Substitutions in a nanobody against a DUF3786 domain-containing protein

The target, a DUF3786 domain-containing protein from Desulfobacterales: MPIQEQVLILHYMMGGTSPVPASPGNWIAYREIPGASFYFGPFVKRAVNPLKKVFGRNVSGLVRAAEMLAGKAIEAGDAGFEFHLLPHAPMRLILWEGDEEFEPEANILFSESIADFFSPEDVAWYAGMLVYRLIALSV

The starting binder, a 117-residue nanobody: QVQLQESGGGLVQAGGSLRLSCKASGISVDDALMTWYRQAPGKERELVALIDFDGDADTVDSVKGRFTISRDNVQNTVYLEMNNLKPEDTAVYYCNAVPFDTVEFYWGQGTQVTVSS

A model of the two together, with the target as the first chain:
């Protein structure tokens, strides 16, 4: 197990000594995570930008990669998926495909309870981990 | 210019071991997503293992516990250590690099691994 993944698991276990069931109530944007302002740039660079670059004009590639990673399709954007890589810390990925008039757009949403388990830096790292696994599966 | 050169393939009996190497130039292996893929005759290319720029490594379930990906930043090389090899591991193994920020795909030429029963 990689050291950074081990750190994420340790933070998860320490924060969630009495874990809540997997259904997350509400979904929040990265900026809504307490203390996230310092880490927003790194979050965009690590996760949102690669997601848009690889899949922004290749929605079908995202769909195939997401299914291989056991993502659950949701009705959002041109493609949307919910991932449960870690218990109680689900993520949603939403992509709007670009065309000749519009640049692609993407968003990654988190359960409202994610701050119980992760710092903003950990969340940015966790989101990047998801995106780069999808990139590897889309090749 | 980015170049990847795989080596370490060959013929091995089932149960044996091999260590593949991917020597990179023009990019630092700790600044990219480094991935091993394989393609058996008549099959689609499939992911085998990855190590990201943060050092977070993973392998697909079919090789978990048998294959380990690692990197050496001084030698600028990524390794795939393959143990308890099986005939179904027979394939051409490819190294791939996706640099942080640019997200361009670079491929090696591949190295053949043949596992005899």
């Amino acid at each position: 197990m990689p050291i950074q993944e081990q750190v994420l698991i340790l933070h998860y276990m320490m924060g969630g000594t009495s874990p809540v069931p997997a259904s997350p109530g509400n979904w929040i944007a990265y900026r809504e995570i307490p203390g996230a302002s310092f880490y927003f740039g790194p979050f965009v660079k690590r996760a949102v930008n690669p997601l848009k670059k690889v899949f922004g004009r290749n929605v079908s590639g995202l769909v195939r990669a997401a299914e291989m990673l056991a993502g659950k399709a949701i009705e959002a954007g041109d493609a949307g998926f919910e991932f449960h890589l870690l218990p109680h810390a689900p993520m949603r990925l939403i992509l709007w495909e670009g065309d000749e008039e519009f640049e692609p757009e993407a968003n990654i949403l988190f359960s409202e309870s994610i701050a119980d388990f992760f710092s903003p830096e950990d969340v940015a790292w966790y989101a990047g981990m998801l995106v780069y696994r999808l990139i590897a599966l889309s090749v | 210019q980015v170049q990847l050169q795989e080596s370490g393939g060959g013929l091995v009996q089932a149960g044996g071991s091999l260590r593949l190497s991917c020597k990179a130039s023009g990019i630092s292996v700790d600044d990219a997503l480094m991935t091993w893929y394989r393609q058996a005759p008549g099959k689609e290319r499939e992911l085998v293992a990855l190590i990201d720029f943060d050092g977070d490594a993973d392998t697909v379930d079919s090789v978990k516990g048998r294959f380990t990906i690692s990197r050496d930043n001084v030698q600028n090389t990524v390794y795939l250590e393959m143990n308890n090899l099986k005939p179904e591991d027979t394939a051409v193994y490819y190294c791939n690099a996706v640099p942080f920020d640019t997200v361009e795909f670079y491929w090696g030429q591949g190295t053949q691994v043949t596992v005899s029963s």

The site is mostly helical. The binder's CDR1 and CDR2 loops lie against target Trp125, Tyr132 and Arg133 and residues near the N-terminus. CDR3 meets target Lys45, Arg46, Pro50 and Lys53, while framework side chains cover target Ala136, Leu137 and Val139. Numbering is sequential along each chain and follows no antibody scheme.

All structures and binding changes here are computed from predicted interfaces, and none is measured. Each trial makes one substitution in the binder and compares it with the reference, the best design so far.

Trial 1. The thing to know about phenylalanine 100 to arginine is that it is predicted to weaken the interaction. In CDR3, Phe100 packs against target Lys45 and Arg46, whereas the arginine variant cannot be placed reliably. A positive charge beside two basic residues is a plausible cause. The starting design remains the reference.

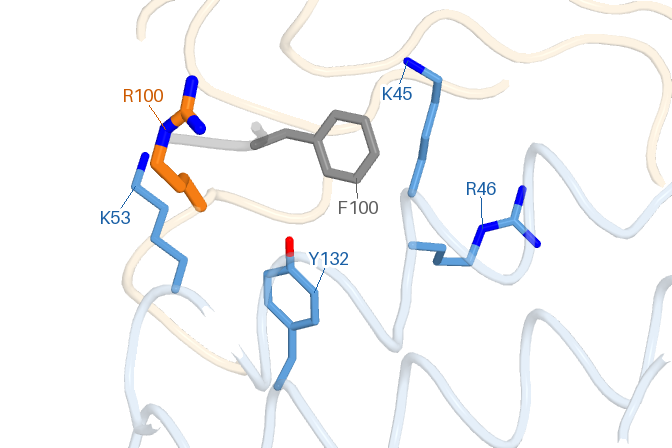
Phenylalanine 100 to arginine near target Lys45, Arg46, Lys53 and Tyr132, with the old side chain gray, the new one orange and target residues blue. These views use one predicted model apiece and draw its polar contacts as dashes; only those that persist from model to model count as bonds in the text.

Trial 2. The expectation is that aspartate 56 to serine strengthens binding. Asp56, in CDR2, rests on target Pro2, while serine only brushes target Pro2, Glu5 and Arg133. With no firm new contact, the benefit may come from removing a negative charge near Glu5. This variant becomes the reference.

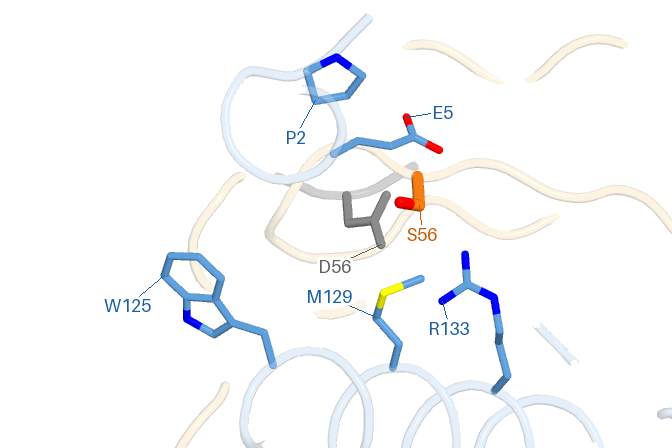
Aspartate 56 to serine, with target Pro2, Glu5, Trp125, Met129 and Arg133.

Trial 3. The predicted binding call for aspartate 101 to tyrosine is a large loss. Asp101, in CDR3, packs on target Lys45 and forms a salt bridge with it. The tyrosine variant has no dependable pose, so we can only infer that a bulky, uncharged ring suits this basic patch poorly. Asp101 stays.

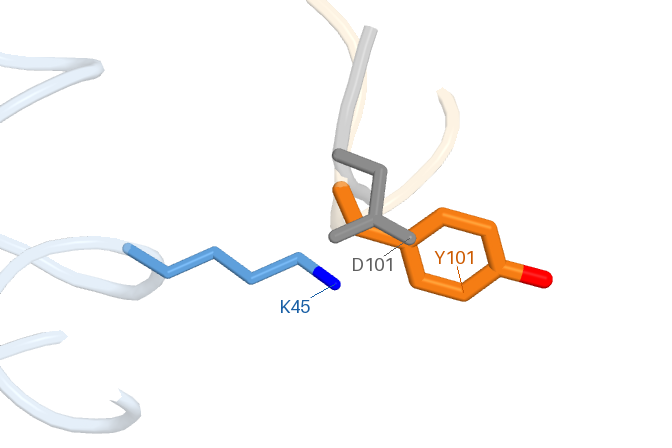
Aspartate 101 to tyrosine, laid onto the earlier design's pose, with target Lys45.

Trial 4. Aspartate 54 to glycine on this target: a predicted improvement. Asp54, in CDR2, lies against target Gln4, while glycine just grazes target Trp125. Nearby, binder Ser56 gains a hydrogen bond to target Arg133. Shedding another carboxylate may let the loop settle better. Gly54 joins the reference.

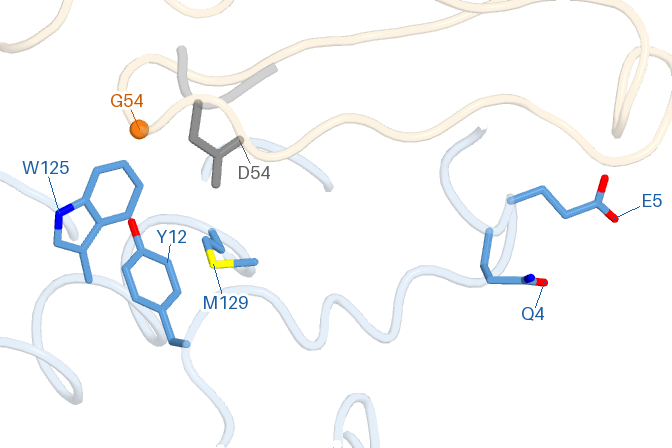
Aspartate 54 to glycine, with target Gln4, Glu5, Tyr12, Trp125 and Met129.

Trial 5. Aspartate 101 to glutamate, within CDR3, favors binding in the model. Glutamate still packs on target Lys45, but the salt bridge goes and a backbone hydrogen bond to target Tyr132 appears. Binder Phe100 also shifts from Lys45 to Tyr132. The extra methylene seems to seat the loop better while preserving its charge. Glu101 is carried forward.

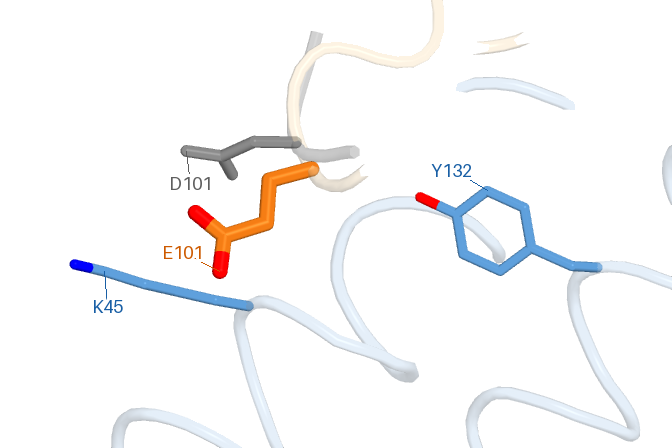
Aspartate 101 to glutamate, with target Lys45 and Tyr132.

Trial 6. Leucine 50 to glutamine is predicted to weaken the interaction greatly. Leu50, in CDR2, packs against target Arg133, and the glutamine variant yields no trustworthy pose. Arginine has a hydrocarbon stem beneath its charged tip, which leucine probably covers better than a polar amide can. The reference keeps Leu50.

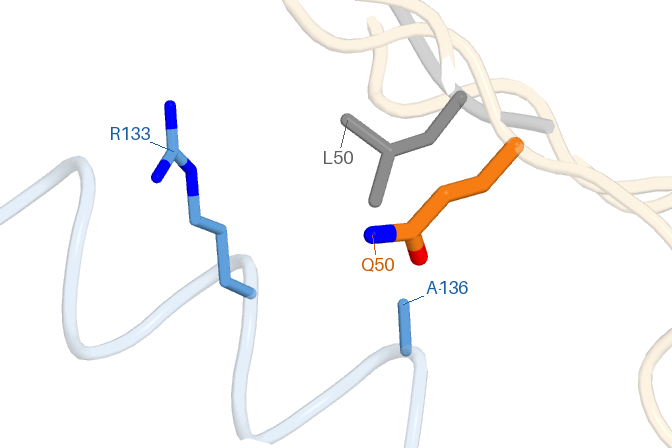
Leucine 50 to glutamine, with target Arg133 and Ala136.

Trial 7. The expectation for proline 99 to alanine is stronger binding. Either residue makes only glancing contact with target Tyr132, so the contacts do not explain the result. Removing proline's backbone constraint might help CDR3 position its other residues. Ala99 enters the reference.

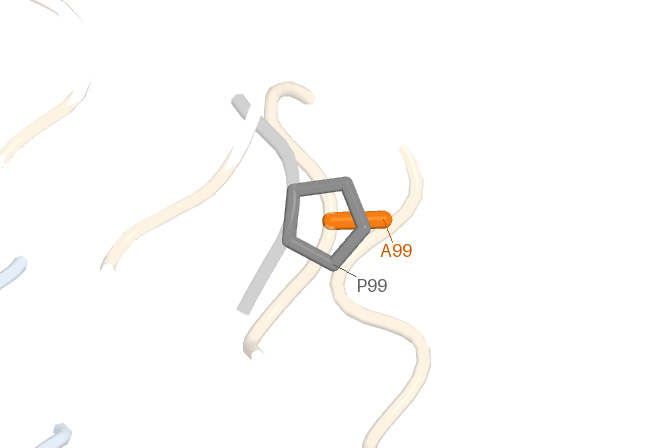
Proline 99 to alanine, with no target residue close enough to draw.

Trial 8. The computed binding call for threonine 102 to glutamine is essentially no change. Both residues make a backbone hydrogen bond to target Lys53, which suggests that the side chain matters little at this CDR3 position. Thr102 is retained.

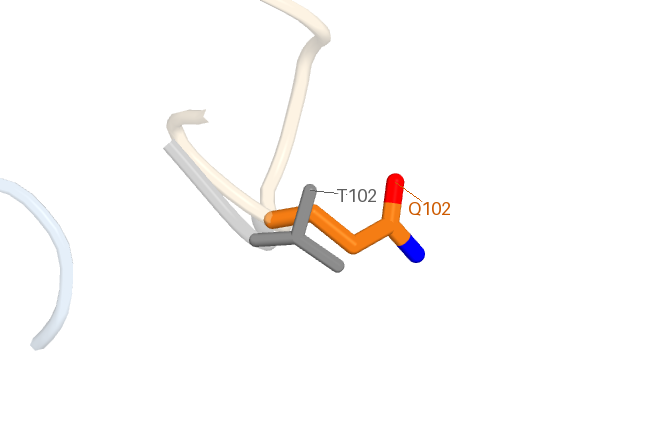
Threonine 102 to glutamine, with no target residue near enough to show.

Trial 9. Glutamate 101 to aspartate on this target: a predicted impairment. Aspartate packs on target Lys45 but lacks the backbone hydrogen bond to target Tyr132, and binder Phe100 also leaves Tyr132. Binder Ser56 gains contact with target Glu5, apparently too little to compensate. This reversal supports trial 5: with charge held constant, length seems to matter. Glu101 stays.

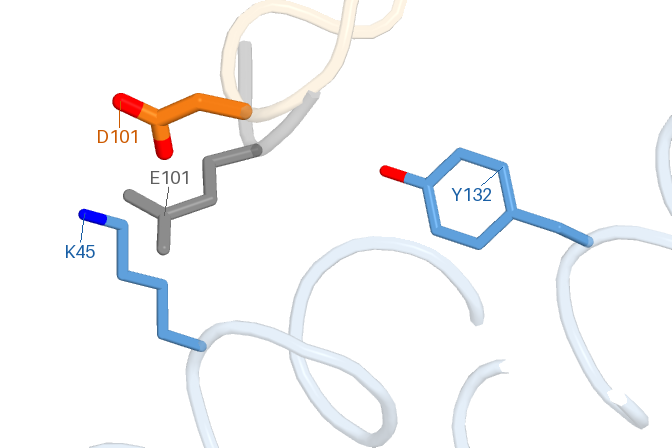
Glutamate 101 to aspartate, with target Lys45 and Tyr132.

Trial 10. Phenylalanine 100 to proline, within CDR3, disfavors binding in the model. Phenylalanine lies against both target Arg46 and Tyr132, while proline reaches only Arg46. Binder Leu47 picks up target Ala136, but the missing aromatic contact, and perhaps a stiffer backbone, appears to count for more. The reference is unchanged.

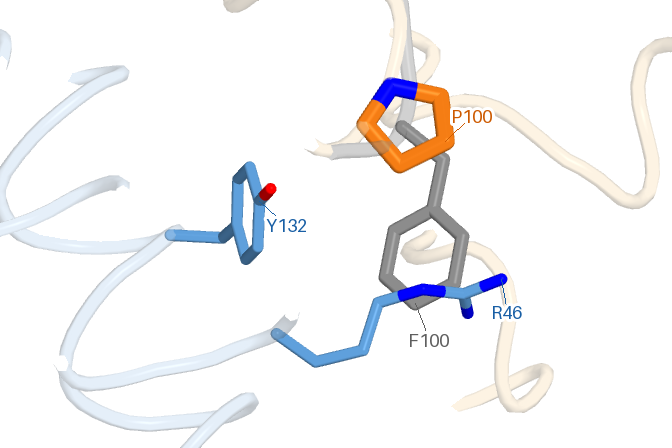
Phenylalanine 100 to proline, with target Arg46 and Tyr132.

Trial 11. The thing to know about leucine 50 to glutamine, now tried with Ala99 present, is that it again weakens the predicted interaction greatly. Where leucine packs on target Arg133, glutamine merely skims it and target Ala136. Binder Asp52 loses its salt bridge to Arg133, and binder Ser56 its hydrogen bond. New contacts from binder Leu47 to Ala136 and binder Glu101 to target Lys45, the latter a salt bridge, do not rescue it. Leu50 may hold the arginine in place for its polar partners, and it stays.

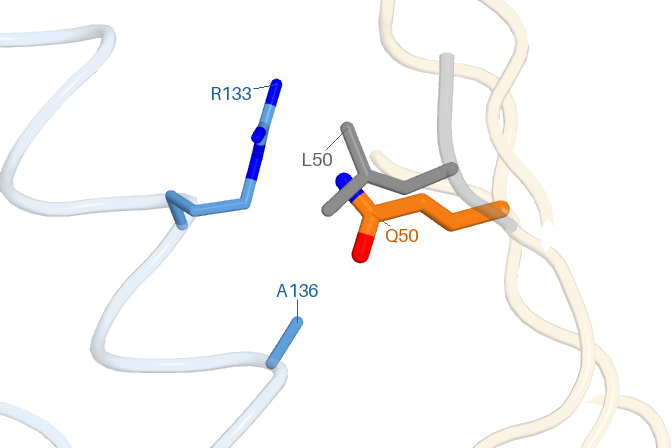
Leucine 50 to glutamine, with target Arg133 and Ala136.

Trial 12. The expectation is that valine 103 to tryptophan weakens binding sharply. Val103, in CDR3, sits on target Pro50 and Lys53. Tryptophan keeps both and adds target Tyr132, but binder Phe100 moves from Tyr132 to target Lys45, and binder Glu101 loses its backbone hydrogen bond. Although binder Ser56 gains target Met129, the large ring seems to crowd its neighbors out of better contacts. Val103 is kept.

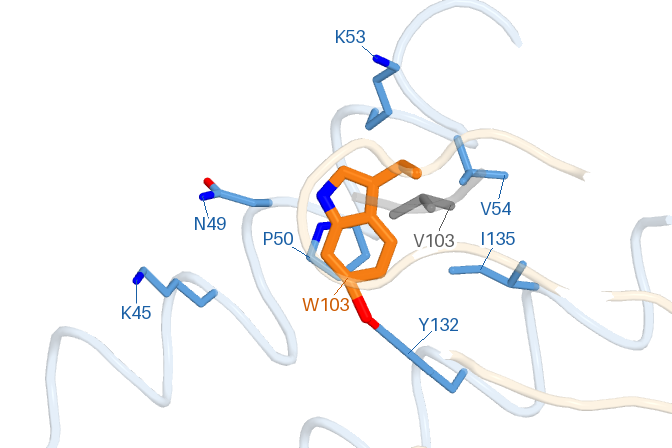
Valine 103 to tryptophan, with target Lys45, Asn49, Pro50, Lys53, Val54, Tyr132 and Ile135.

Trial 13. The predicted binding call for phenylalanine 53 to alanine is about even. Phe53, in CDR2, packs on target Trp125 and Tyr132, while alanine retains only a light touch on Trp125. The contacts would suggest a loss and do not explain this tolerance. The reference keeps Phe53.

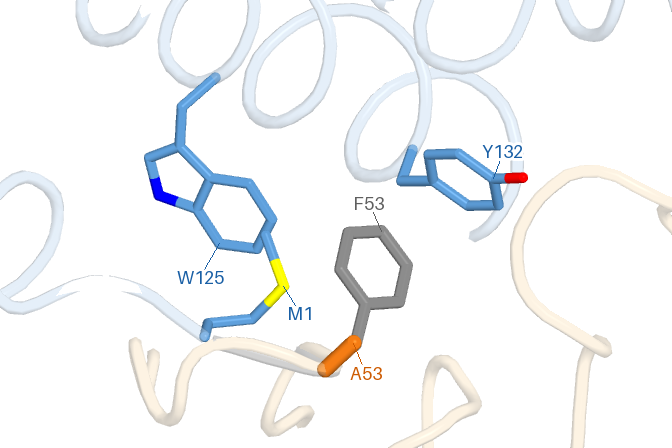
Phenylalanine 53 to alanine, with target Met1, Trp125 and Tyr132.

Trial 14. Leucine 33 to methionine on this target: a probable wash in the model. Leu33, in CDR1, rests on target Tyr132, and methionine adds target Ala136. Binder Val98 also gains Tyr132, and binder Phe100 gains target Trp125. Either hydrophobic chain seems adequate, and the extra contacts bring no clear benefit. Leu33 stays.

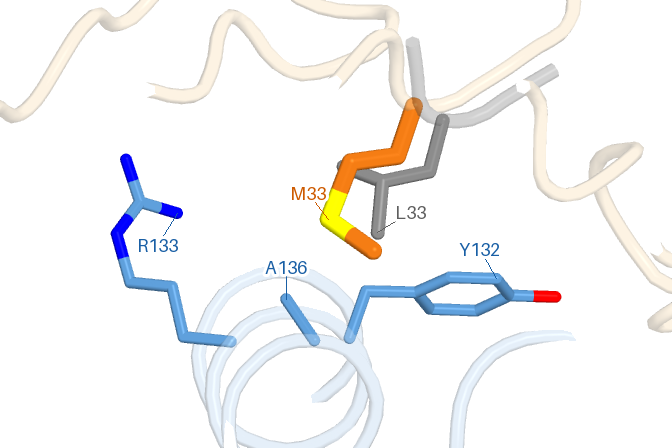
Leucine 33 to methionine, with target Tyr132, Arg133 and Ala136.

Trial 15. Glycine 54 to proline, within CDR2, has a roughly neutral influence on predicted binding. Glycine brushes target Pro2, Gln4 and Trp125, while proline makes no lasting contact. Binder Val98 gains target Tyr132 as binder Phe53 loses it, binder Phe100 leaves target Arg46, and binder Asp58 loses its salt bridge to target Arg133. Since rigid proline does about as well, trial 4 probably owes more to removing aspartate than to glycine's flexibility. Gly54 remains.

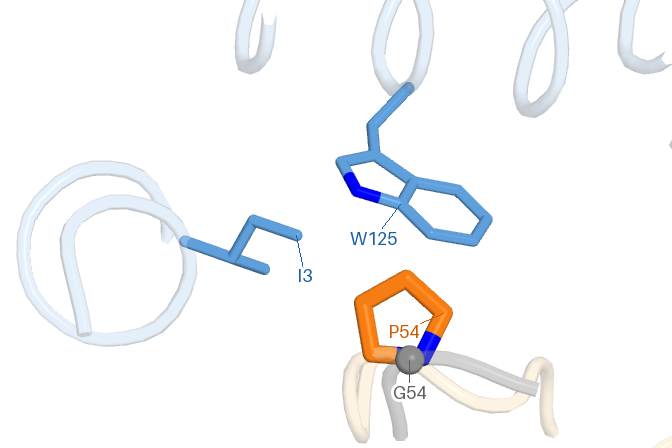
Glycine 54 to proline, with target Ile3 and Trp125.

Trial 16. Phenylalanine 100 to tryptophan is predicted to leave the interaction much as it is. Tryptophan preserves the packing on target Arg46 and Tyr132 and extends to target Trp125, while binder Val98 gains Tyr132. Set beside arginine and proline, this suggests that the position wants an aromatic ring of either size. Phe100 is retained.

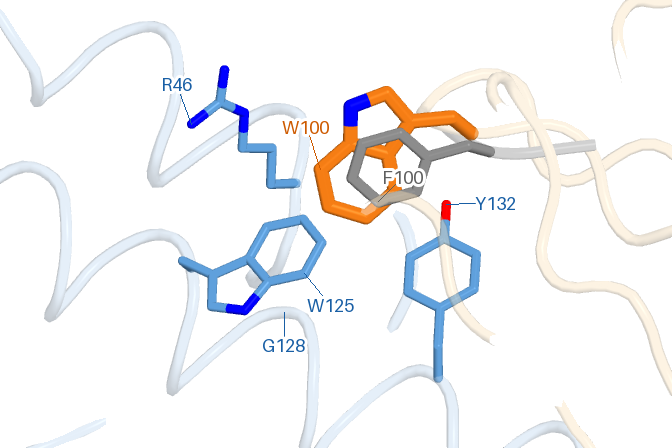
Phenylalanine 100 to tryptophan, with target Arg46, Trp125, Gly128 and Tyr132.

Trial 17. The expectation is that aspartate 58 to glutamate leaves binding about the same. Both acids form a salt bridge from CDR2 to target Arg133, and glutamate also packs against it. Either length apparently reaches the arginine. Asp58 stays.

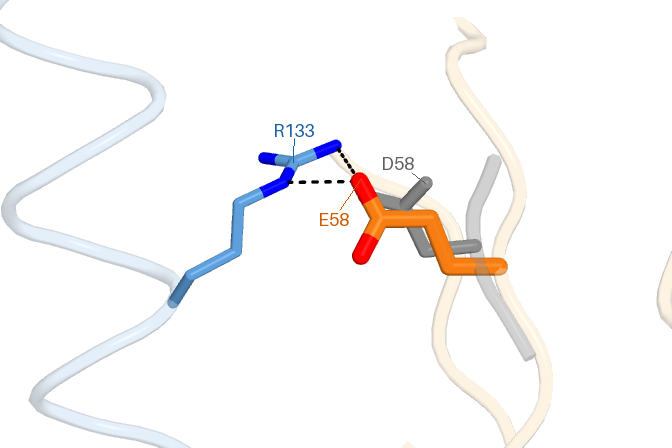
Aspartate 58 to glutamate, with target Arg133.

The best design is the reference set in trial 7, carrying glycine 54, serine 56, alanine 99 and glutamate 101. Its interface is modelled with confidence, and its predicted binding is far better than the starting design's.

The final sequence: QVQLQESGGGLVQAGGSLRLSCKASGISVDDALMTWYRQAPGKERELVALIDFGGSADTVDSVKGRFTISRDNVQNTVYLEMNNLKPEDTAVYYCNAVAFETVEFYWGQGTQVTVSS

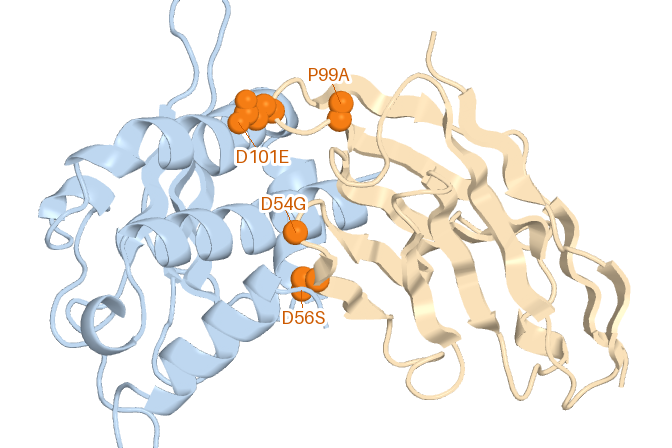
The whole final complex, with the target pale blue, the binder pale orange and the side chains that differ from the start as orange spheres.

The predictions favor a binder built around target Arg133 and Tyr132. At Arg133, they favor hydrophobic packing from binder Leu50, with Asp52, Ser56 and an acid at 58 supplying polar partners. At Tyr132, they favor an aromatic ring at binder position 100, glutamate at 101 and a compact valine at 103, with leucine or methionine at 33. Alanine is preferred to proline at 99, and small uncharged residues to aspartate at 54 and 56, while 53 and 102 tolerate the changes tried. Binder Tyr37, Leu47, Phe105 and Trp107 cover the target's nonpolar stretch from Ile135 to Val139, although no trial tests their importance.

The predictions argue against glutamine at binder position 50, arginine or proline at 100, tyrosine or the shorter aspartate at 101, and tryptophan at 103. On this target, added bulk appears acceptable only where it leaves the existing contacts with Tyr132 and Arg133 in place.